# Fitting a minibinder to a DUF2283 domain-containing protein

The binder covers a surface built mostly from the β-strands of its target, a DUF2283 domain-containing protein. One strand offers backbone groups for hydrogen bonding. Beside it lies a patch of aliphatic and aromatic side chains, bordered by acidic residues and a helical segment.

Target sequence: MAYKIKYDEDADVLTVILREKGKLSHAEDVGDIVVHFDEDGKPLFMEILKASKIVPLMVEGLAKKEVVVA

The 94-residue binder meets this surface with a short strand and two helices.

Starting binder sequence: SNVYVYELTLEQKSIVLAKIKLEMAKTILKNPGDKRMEKVLEIVINYHKELLVKMRKEIGKPSEILDNVDELLNYLQNGDYESAKKLFDEKLAQ

Co-folded model of the target and the binder:
């Protein structure tokens, strides 16, 4: 099972797709992290703001393979 | 295009979620007792636990950082903010 993530370089926002199906209902933020929920309260995707501050450490660990290049 | 899209392995998903839970925990520790933030983190924890079950079946035990994050989140859920802060400062703030 694959996660898709998207990084918008201009906005410095990382989007992590958790589920591809569901009706978007609302979002809640905890600091720089915004979690979007469906109508049943299950998470659909997350947006990580200022992702270069958080993501470089995670992405460097992940990207010692392929993730950083793409 | 400046938008990059890529797929994560199960292990990479788990690491990303652990880092996200750490950032949420840092925010909650600055404002202890905010039940809305704790509820959001609980939902993310439950989603991550489903991945950890699958990961344990496929590749065995998760990394130590995942265990420490899970312990931190258990303290937060029980309202034991003193223990949560101590664990964070000792093992996770590095």
């Amino acid at each position: 099972m694959a996660y898709k993530i998207k990084y918008d370089e201009d906005a410095d926002v990382l989007t992590v797709i958790l589920r591809e199906k569901g009706k978007l209902s609302h979002a809640e933020d905890v600091g720089d992290i915004v979690v979007h929920f469906d109508e049943d309260g299950k998470p659909l995707f997350m947006e990580i703001l200022k992702a270069s501050k958080i993501v470089p450490l995670m992405v460097e660990g992940l990207a010692k393979k392929e993730v950083v290049v793409a | 295009s400046n938008v990059y899209v890529y797929e994560l392995t199960l292990e990479q998903k788990s690491i990303v979620l652990a880092k996200i839970k750490l950032e949420m925990a840092k925010t909650i520790l600055k404002n202890p007792g905010d039940k809305r933030m704790e509820k959001v983190l609980e939902i993310v924890i439950n989603y991550h636990k489903e991945l950890l079950v699958k990961m344990r079946k496929e590749i065995g035990k998760p990394s130590e950082i995942l265990d420490n994050v899970d312990e931190l989140l258990n303290y937060l859920q029980n309202g034991d903010y003193e223990s949560a802060k101590k664990l964070f400062d000792e093992k996770l703030a590095q």

All structures and outcomes here are computed, not measured, with each effect drawn from a comparison of predicted interfaces. Every round makes one or more replacements in the incumbent, the best binder so far, and is judged against it.

## Round 1: p.Asn2Arg + p.Val40Phe + p.Ile43Glu

Binder Asn2 shares a backbone hydrogen bond with target Glu9. On the binder's second helix, Val40 rests against target Glu28, Val30 and Val35, and Ile43 against target Phe37 and Pro43.

The combination is predicted to be strongly deleterious. The binder can no longer be placed reliably, so there are no new contacts to inspect. A bulky ring at position 40 may crowd the target's sheet, but the three effects cannot be separated.

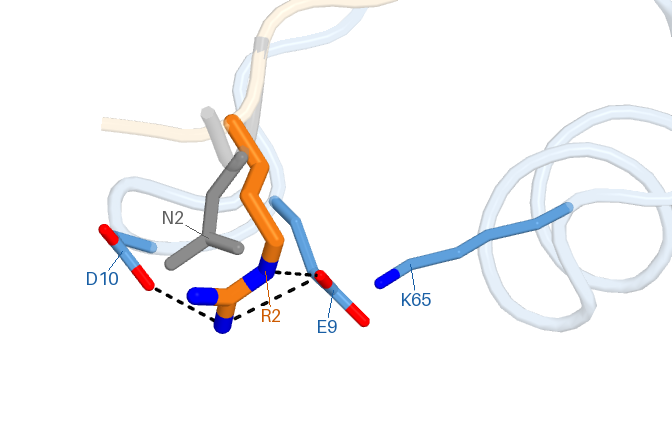
The p.Asn2Arg site, with the old side chain in gray, the new one in orange, and target Glu9, Asp10 and Lys65 in blue. Here and below, any dashes link polar atoms that lie close in one sampled model; a bond that most other predictions lack is treated as absent in the text.

## Round 2: p.Glu23Arg

Glu23, on the binder's first helix, lies against target Ile33 and Ile54.

Predicted affinity falls sharply, and the binding arrangement becomes uncertain. Glutamate can touch nonpolar neighbors through its methylene groups. Arginine can too, so its greater length or opposite charge may be the difficulty.

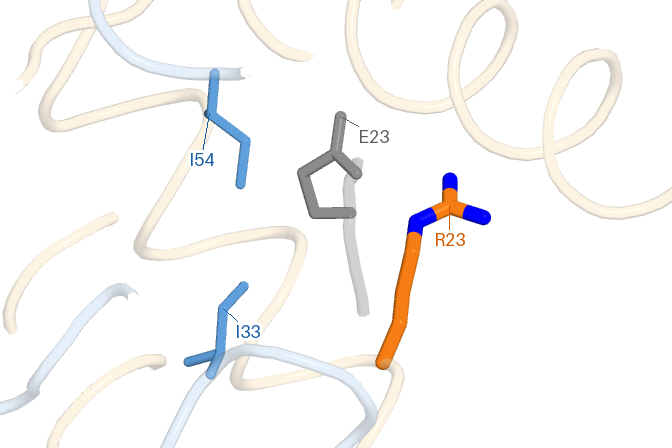
The p.Glu23Arg variant overlaid on the earlier design's pose, beside target Ile33 and Ile54.

## Round 3: p.Val3Trp + p.Tyr4Lys + p.Tyr6Lys

All three positions belong to the binder's strand. Val3 touches target Asp8, Tyr4 pairs with the backbone of target Tyr7 and hydrogen-bonds to target Glu9, and Tyr6 pairs with the backbone of target Ile5.

This variant scores far below the incumbent and yields no trustworthy complex. Lysine can make the same backbone bonds as tyrosine, which suggests that side chains also matter somewhere along this strand.

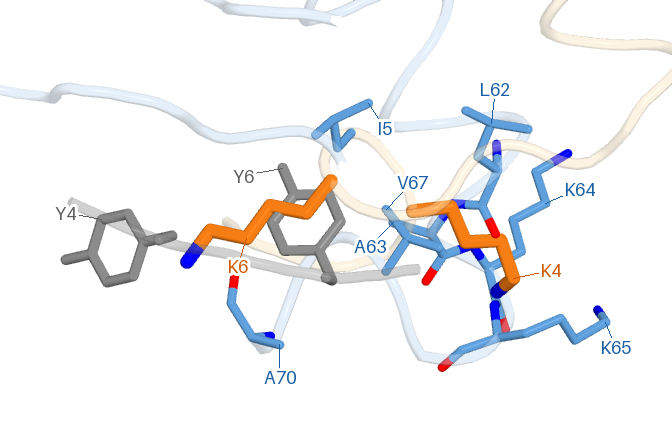
The p.Tyr6Lys and p.Tyr4Lys replacements overlaid on the earlier pose, near target Ile5, Leu62, Lys65 and Val67.

## Round 4: p.Tyr6Phe + p.Met24Ile + p.Tyr47Glu

Binder Tyr6 pairs with target Ile5, while Met24 on the first helix covers target Val30 and Ile33. On the second helix, Tyr47 sits among target Tyr3, Leu18 and Pro43 and hydrogen-bonds to the Leu18 backbone.

Together, the replacements are predicted to destabilize the complex severely, leaving its geometry unresolved. Putting a carboxylate in the largely nonpolar niche of Tyr47 is a plausible cause, though that change is not tested alone.

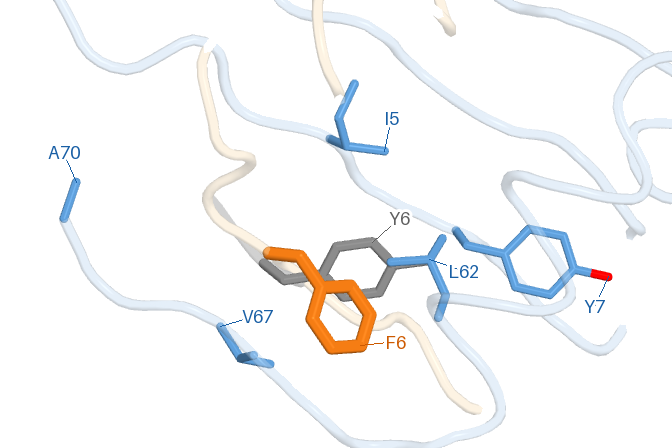
The p.Tyr6Phe site with target Ile5, Tyr7, Leu62 and Val67.

## Round 5: p.Val40Thr

In the starting design, still the incumbent, Val40 contacts target Glu28, Val30 and Val35.

The replacement is predicted to be beneficial and is carried forward. Thr40 keeps the same neighbors, although binder Tyr47 loses its hydrogen bond to target Leu18 and binder Leu51 leaves target Tyr3. Threonine has nearly the shape of valine, with a hydroxyl in place of a methyl group. That may suit a spot where the nonpolar patch meets an acidic residue.

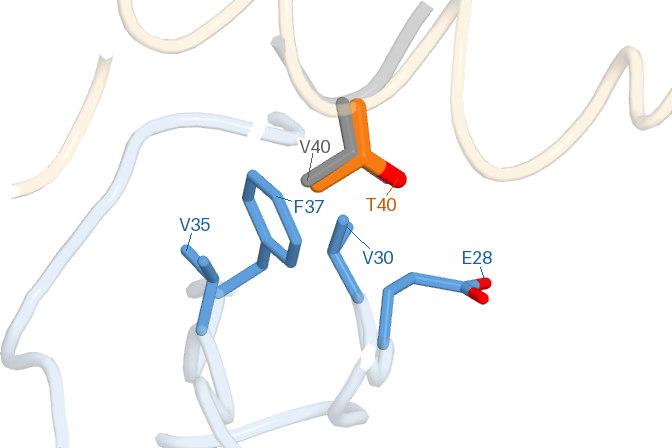
The p.Val40Thr site with target Glu28, Val30, Val35 and Phe37.

## Round 6: p.Tyr6Met + p.Thr27Arg + p.Tyr47Trp

In the new incumbent, Tyr6 touches target Ile5, Tyr7, Leu14, Ala63 and Val67. Thr27 on the first helix meets target Val30, and Tyr47 meets target Leu18, Arg19 and Pro43.

Predicted affinity falls steeply. Met6 keeps the backbone pairing and touches target Ile5, Met58 and Ala63, but loses the other neighbors. Arg27 stays on target Val30, and both Trp47 and binder Leu51 gain contact with target Tyr3. Losing the ring at position 6 may loosen the fit, though either enlarged residue could also be responsible.

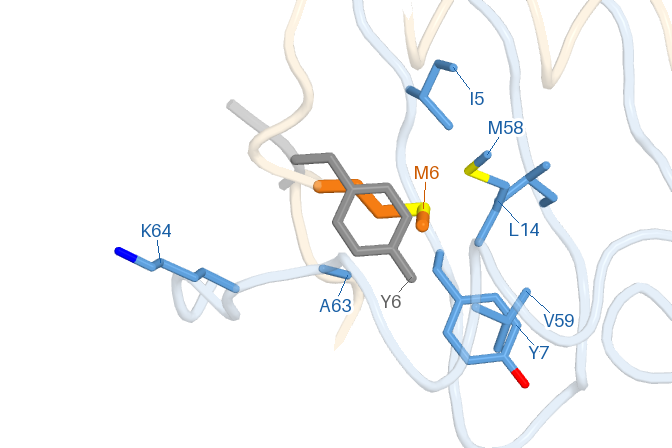
The p.Tyr6Met site with target Ile5, Tyr7, Leu14, Met58 and Ala63.

## Round 7: p.Ile28Val

Ile28, on the binder's first helix, only grazes target Val30.

The change is predicted to be neutral, so the incumbent stays. Val28 is just as peripheral, which probably explains why the missing carbon matters little despite some contact shifts elsewhere.

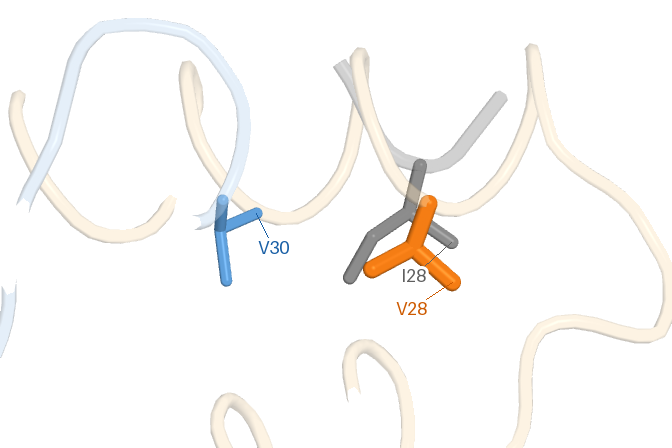
The p.Ile28Val site beside target Val30.

## Round 8: p.Thr40Ile

Binder Thr40 sits against target Glu28, Val30 and Val35.

Isoleucine here is predicted to be strongly deleterious, and threonine is retained. Ile40 touches the same residues, and the contacts lost in round 5 even return, so contacts alone do not explain the result. With threonine ahead of both valine and isoleucine, the site seems to favor a small, somewhat polar side chain. The phenylalanine variant of round 1 fits that reading.

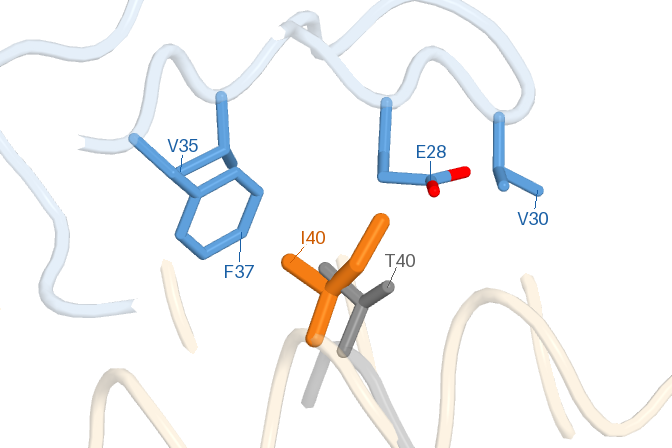
The p.Thr40Ile site with target Glu28, Val30, Val35 and Phe37.

## Round 9: p.Val3Ile + p.Leu10Pro + p.Lys13Phe

Binder Val3 touches target Asp8. Early in the first helix, Leu10 brushes target Tyr3, while Lys13 leans on that tyrosine and hydrogen-bonds to its backbone.

Predicted affinity rises, and all three replacements join the incumbent. Ile3 stays on target Asp8, Pro10 settles against target Tyr3, and Phe13 gives up the hydrogen bond but spans target Tyr3 and Val16. Binder Leu8 now pairs with the backbone of target Tyr3, and binder Tyr47 and Leu51 recover their lost contacts, while a few others lapse.

Proline is often comfortable at the start of a helix, and phenylalanine suits nonpolar neighbors, so the two may help seat this end of the binder. No single replacement can be credited.

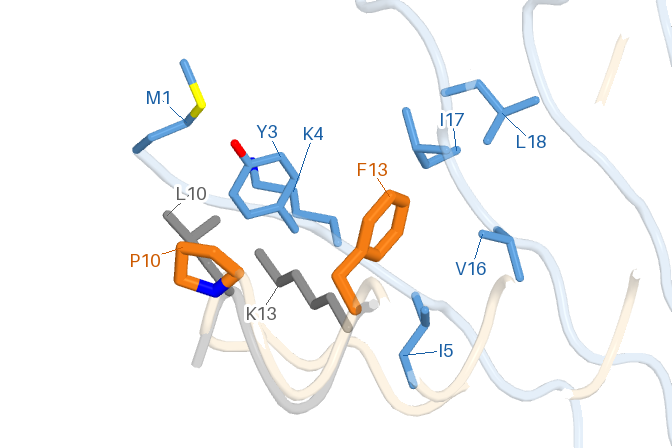
The p.Lys13Phe and p.Leu10Pro sites with target Tyr3, Ile5, Val16 and Leu18.

## Round 10: p.Thr27Ile

Binder Thr27 rests on target Val30.

The variant scores level with the incumbent and is not kept. Ile27 also reaches target Gly31, but this added contact at the rim apparently contributes little.

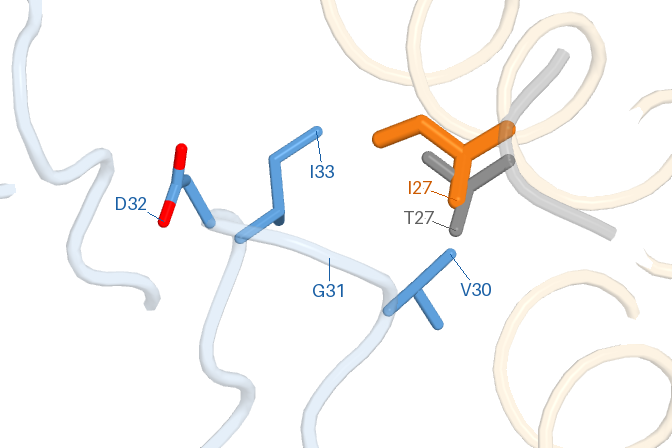
The p.Thr27Ile site with target Val30, Gly31, Asp32 and Ile33.

## Round 11: p.Ser14Ala + p.Thr27Ile + p.Met37Ala

Ser14, on the binder's first helix, has no consistent partner. Binder Thr27 and Met37 touch target Val30 from different helices.

Predicted affinity holds steady, and the incumbent remains. Ala14 still lacks a partner, Ile27 again adds target Gly31, and Ala37 still meets target Val30. The long methionine side chain seems dispensable, at least in this combination.

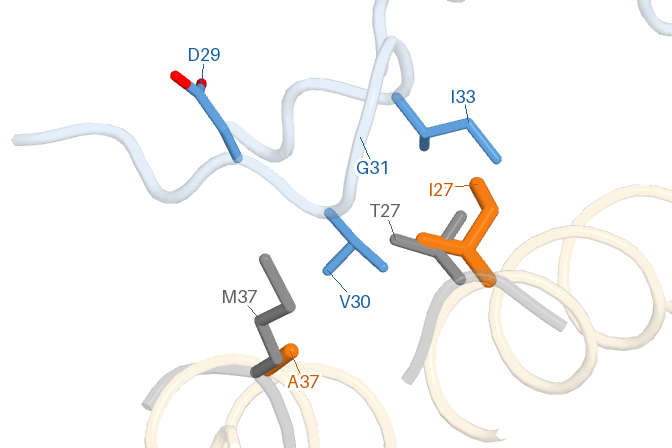
The p.Thr27Ile and p.Met37Ala sites with target Asp29, Val30, Gly31 and Ile33.

## Round 12: p.Met24Leu

Binder Met24 covers target Val30 and Ile33.

Leucine is predicted to be neutral and is not adopted. It covers the same pair, suggesting that a similar nonpolar side chain serves equally well. Binder Arg36 gains contact with target Glu28 and a hydrogen bond to the backbone of target Asp29, without evident benefit.

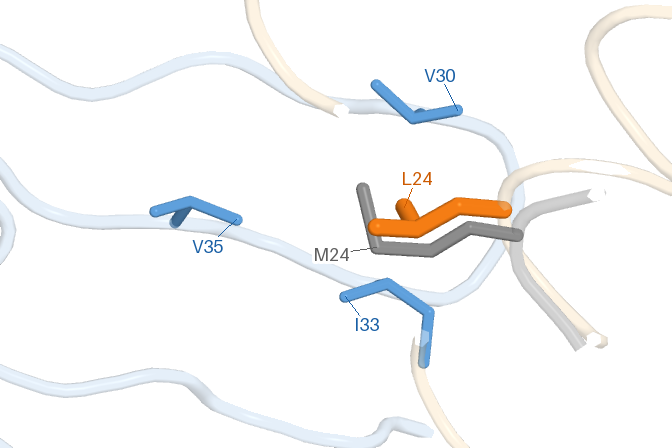
The p.Met24Leu site with target Val30, Ile33 and Val35.

## Round 13: p.Ser1Thr

At the binder's amino terminus, Ser1 touches and hydrogen-bonds to target Asp10.

Predicted affinity is essentially unchanged, and serine stays. Thr1 loses the bond and only skims target Asp10. Exposed hydrogen bonds compete with water, which may be why this one counts for little.

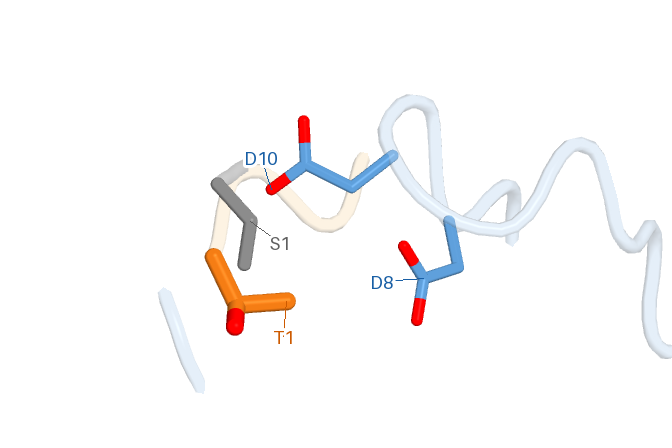
The p.Ser1Thr site with target Asp8 and Asp10.

## Round 14: p.Ser1Arg + p.Lys19Glu + p.Ile43Glu

Binder Ser1 hydrogen-bonds to target Asp10, and Lys19 on the first helix to the backbone of target Ala70. Binder Ile43 lies against target Phe37 and Pro43.

The set is predicted to be neutral, leaving the incumbent in place. Arg1 finds no lasting partner, Glu19 touches target Val55, and Glu43 keeps only target Phe37. Gains elsewhere, including a hydrogen bond from binder Tyr4 to target Glu9, may offset the losses. Tolerance of Glu43 hints that it was not the sole problem in round 1, although the background differs.

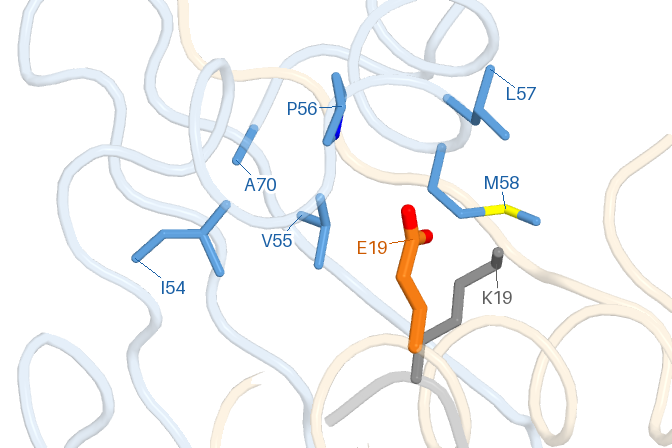
The p.Lys19Glu site with target Ile54, Val55, Met58 and Ala70.

## Round 15: p.Ile20Lys

From the middle of the binder's first helix, Ile20 nestles among target Ile33, Met46 and Ile48.

Lysine is predicted to destabilize the complex greatly and is rejected. It touches target Val16, Met46 and Ile48 but loses Ile33, and binder Glu23 parts from target Ile54. The likely cost is burying a charge among hydrophobic residues that cannot replace its contacts with water.

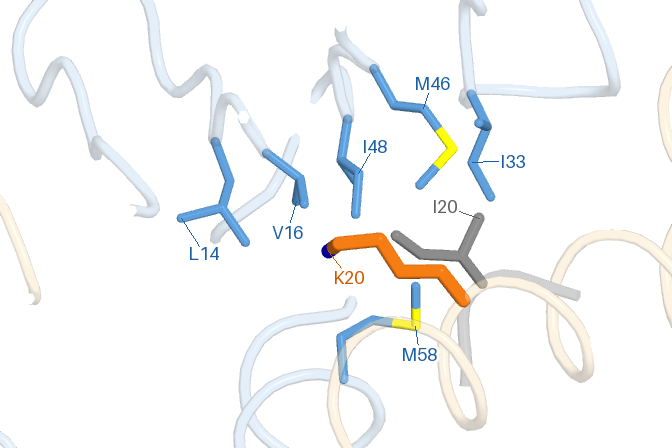
The p.Ile20Lys site with target Val16, Ile33, Met46 and Ile48.

## Round 16: p.Val44Ile

Val44, on the binder's second helix, contacts target Met46.

This variant scores about the same as the incumbent and is not kept. Ile44 additionally reaches target Val35 and Pro43, so there seems to be room for an extra carbon but little reward for it.

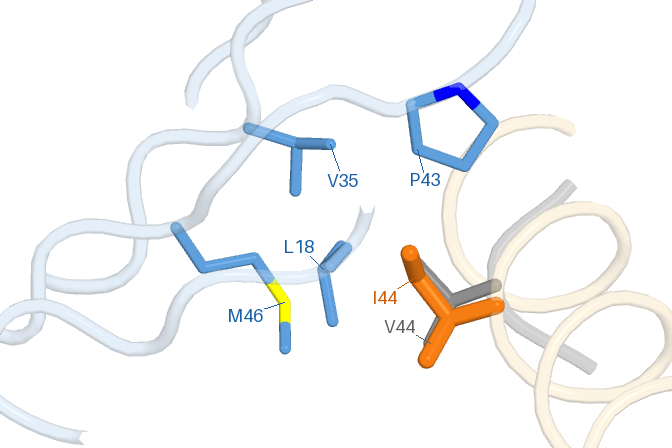
The p.Val44Ile site with target Leu18, Val35, Pro43 and Met46.

## The resulting design

The best design carries p.Val3Ile + p.Leu10Pro + p.Lys13Phe + p.Val40Thr. It scores far above the start, and its interface is predicted with confidence.

Final binder sequence: SNIYVYELTPEQFSIVLAKIKLEMAKTILKNPGDKRMEKTLEIVINYHKELLVKMRKEIGKPSEILDNVDELLNYLQNGDYESAKKLFDEKLAQ

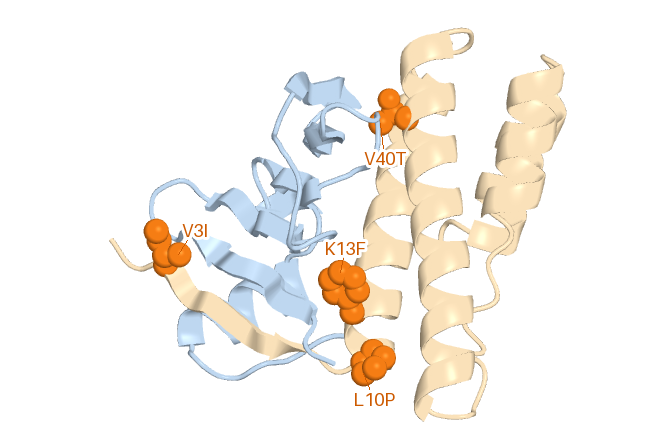
The whole final complex, with the target in pale blue, the binder in pale orange, and side chains that differ from the start as orange spheres.

## What this target wants from a binder

The predictions favor a binder strand whose residues 4, 6 and 8 pair with the backbone of target Tyr7, Ile5 and Tyr3, alongside helices that cover the hydrophobic patch. They favor nonpolar Ile20 at the center, methionine or leucine at binder position 24, and small, polar Thr40 beside target Val30 and Val35. Binder Pro10 and Phe13 around target Tyr3 are favored as a set with Ile3.

The clearest choices to avoid in the binder are lysine at 20, arginine at 23 and isoleucine at 40. Keeping its Tyr4, Tyr6 and Tyr47 also looks prudent, although that evidence comes only from combined replacements. Binder positions 1, 14, 19, 27, 28, 37, 43 and 44 each tolerate at least one alternative without predicted gain, even where the new side chain touches more of the target.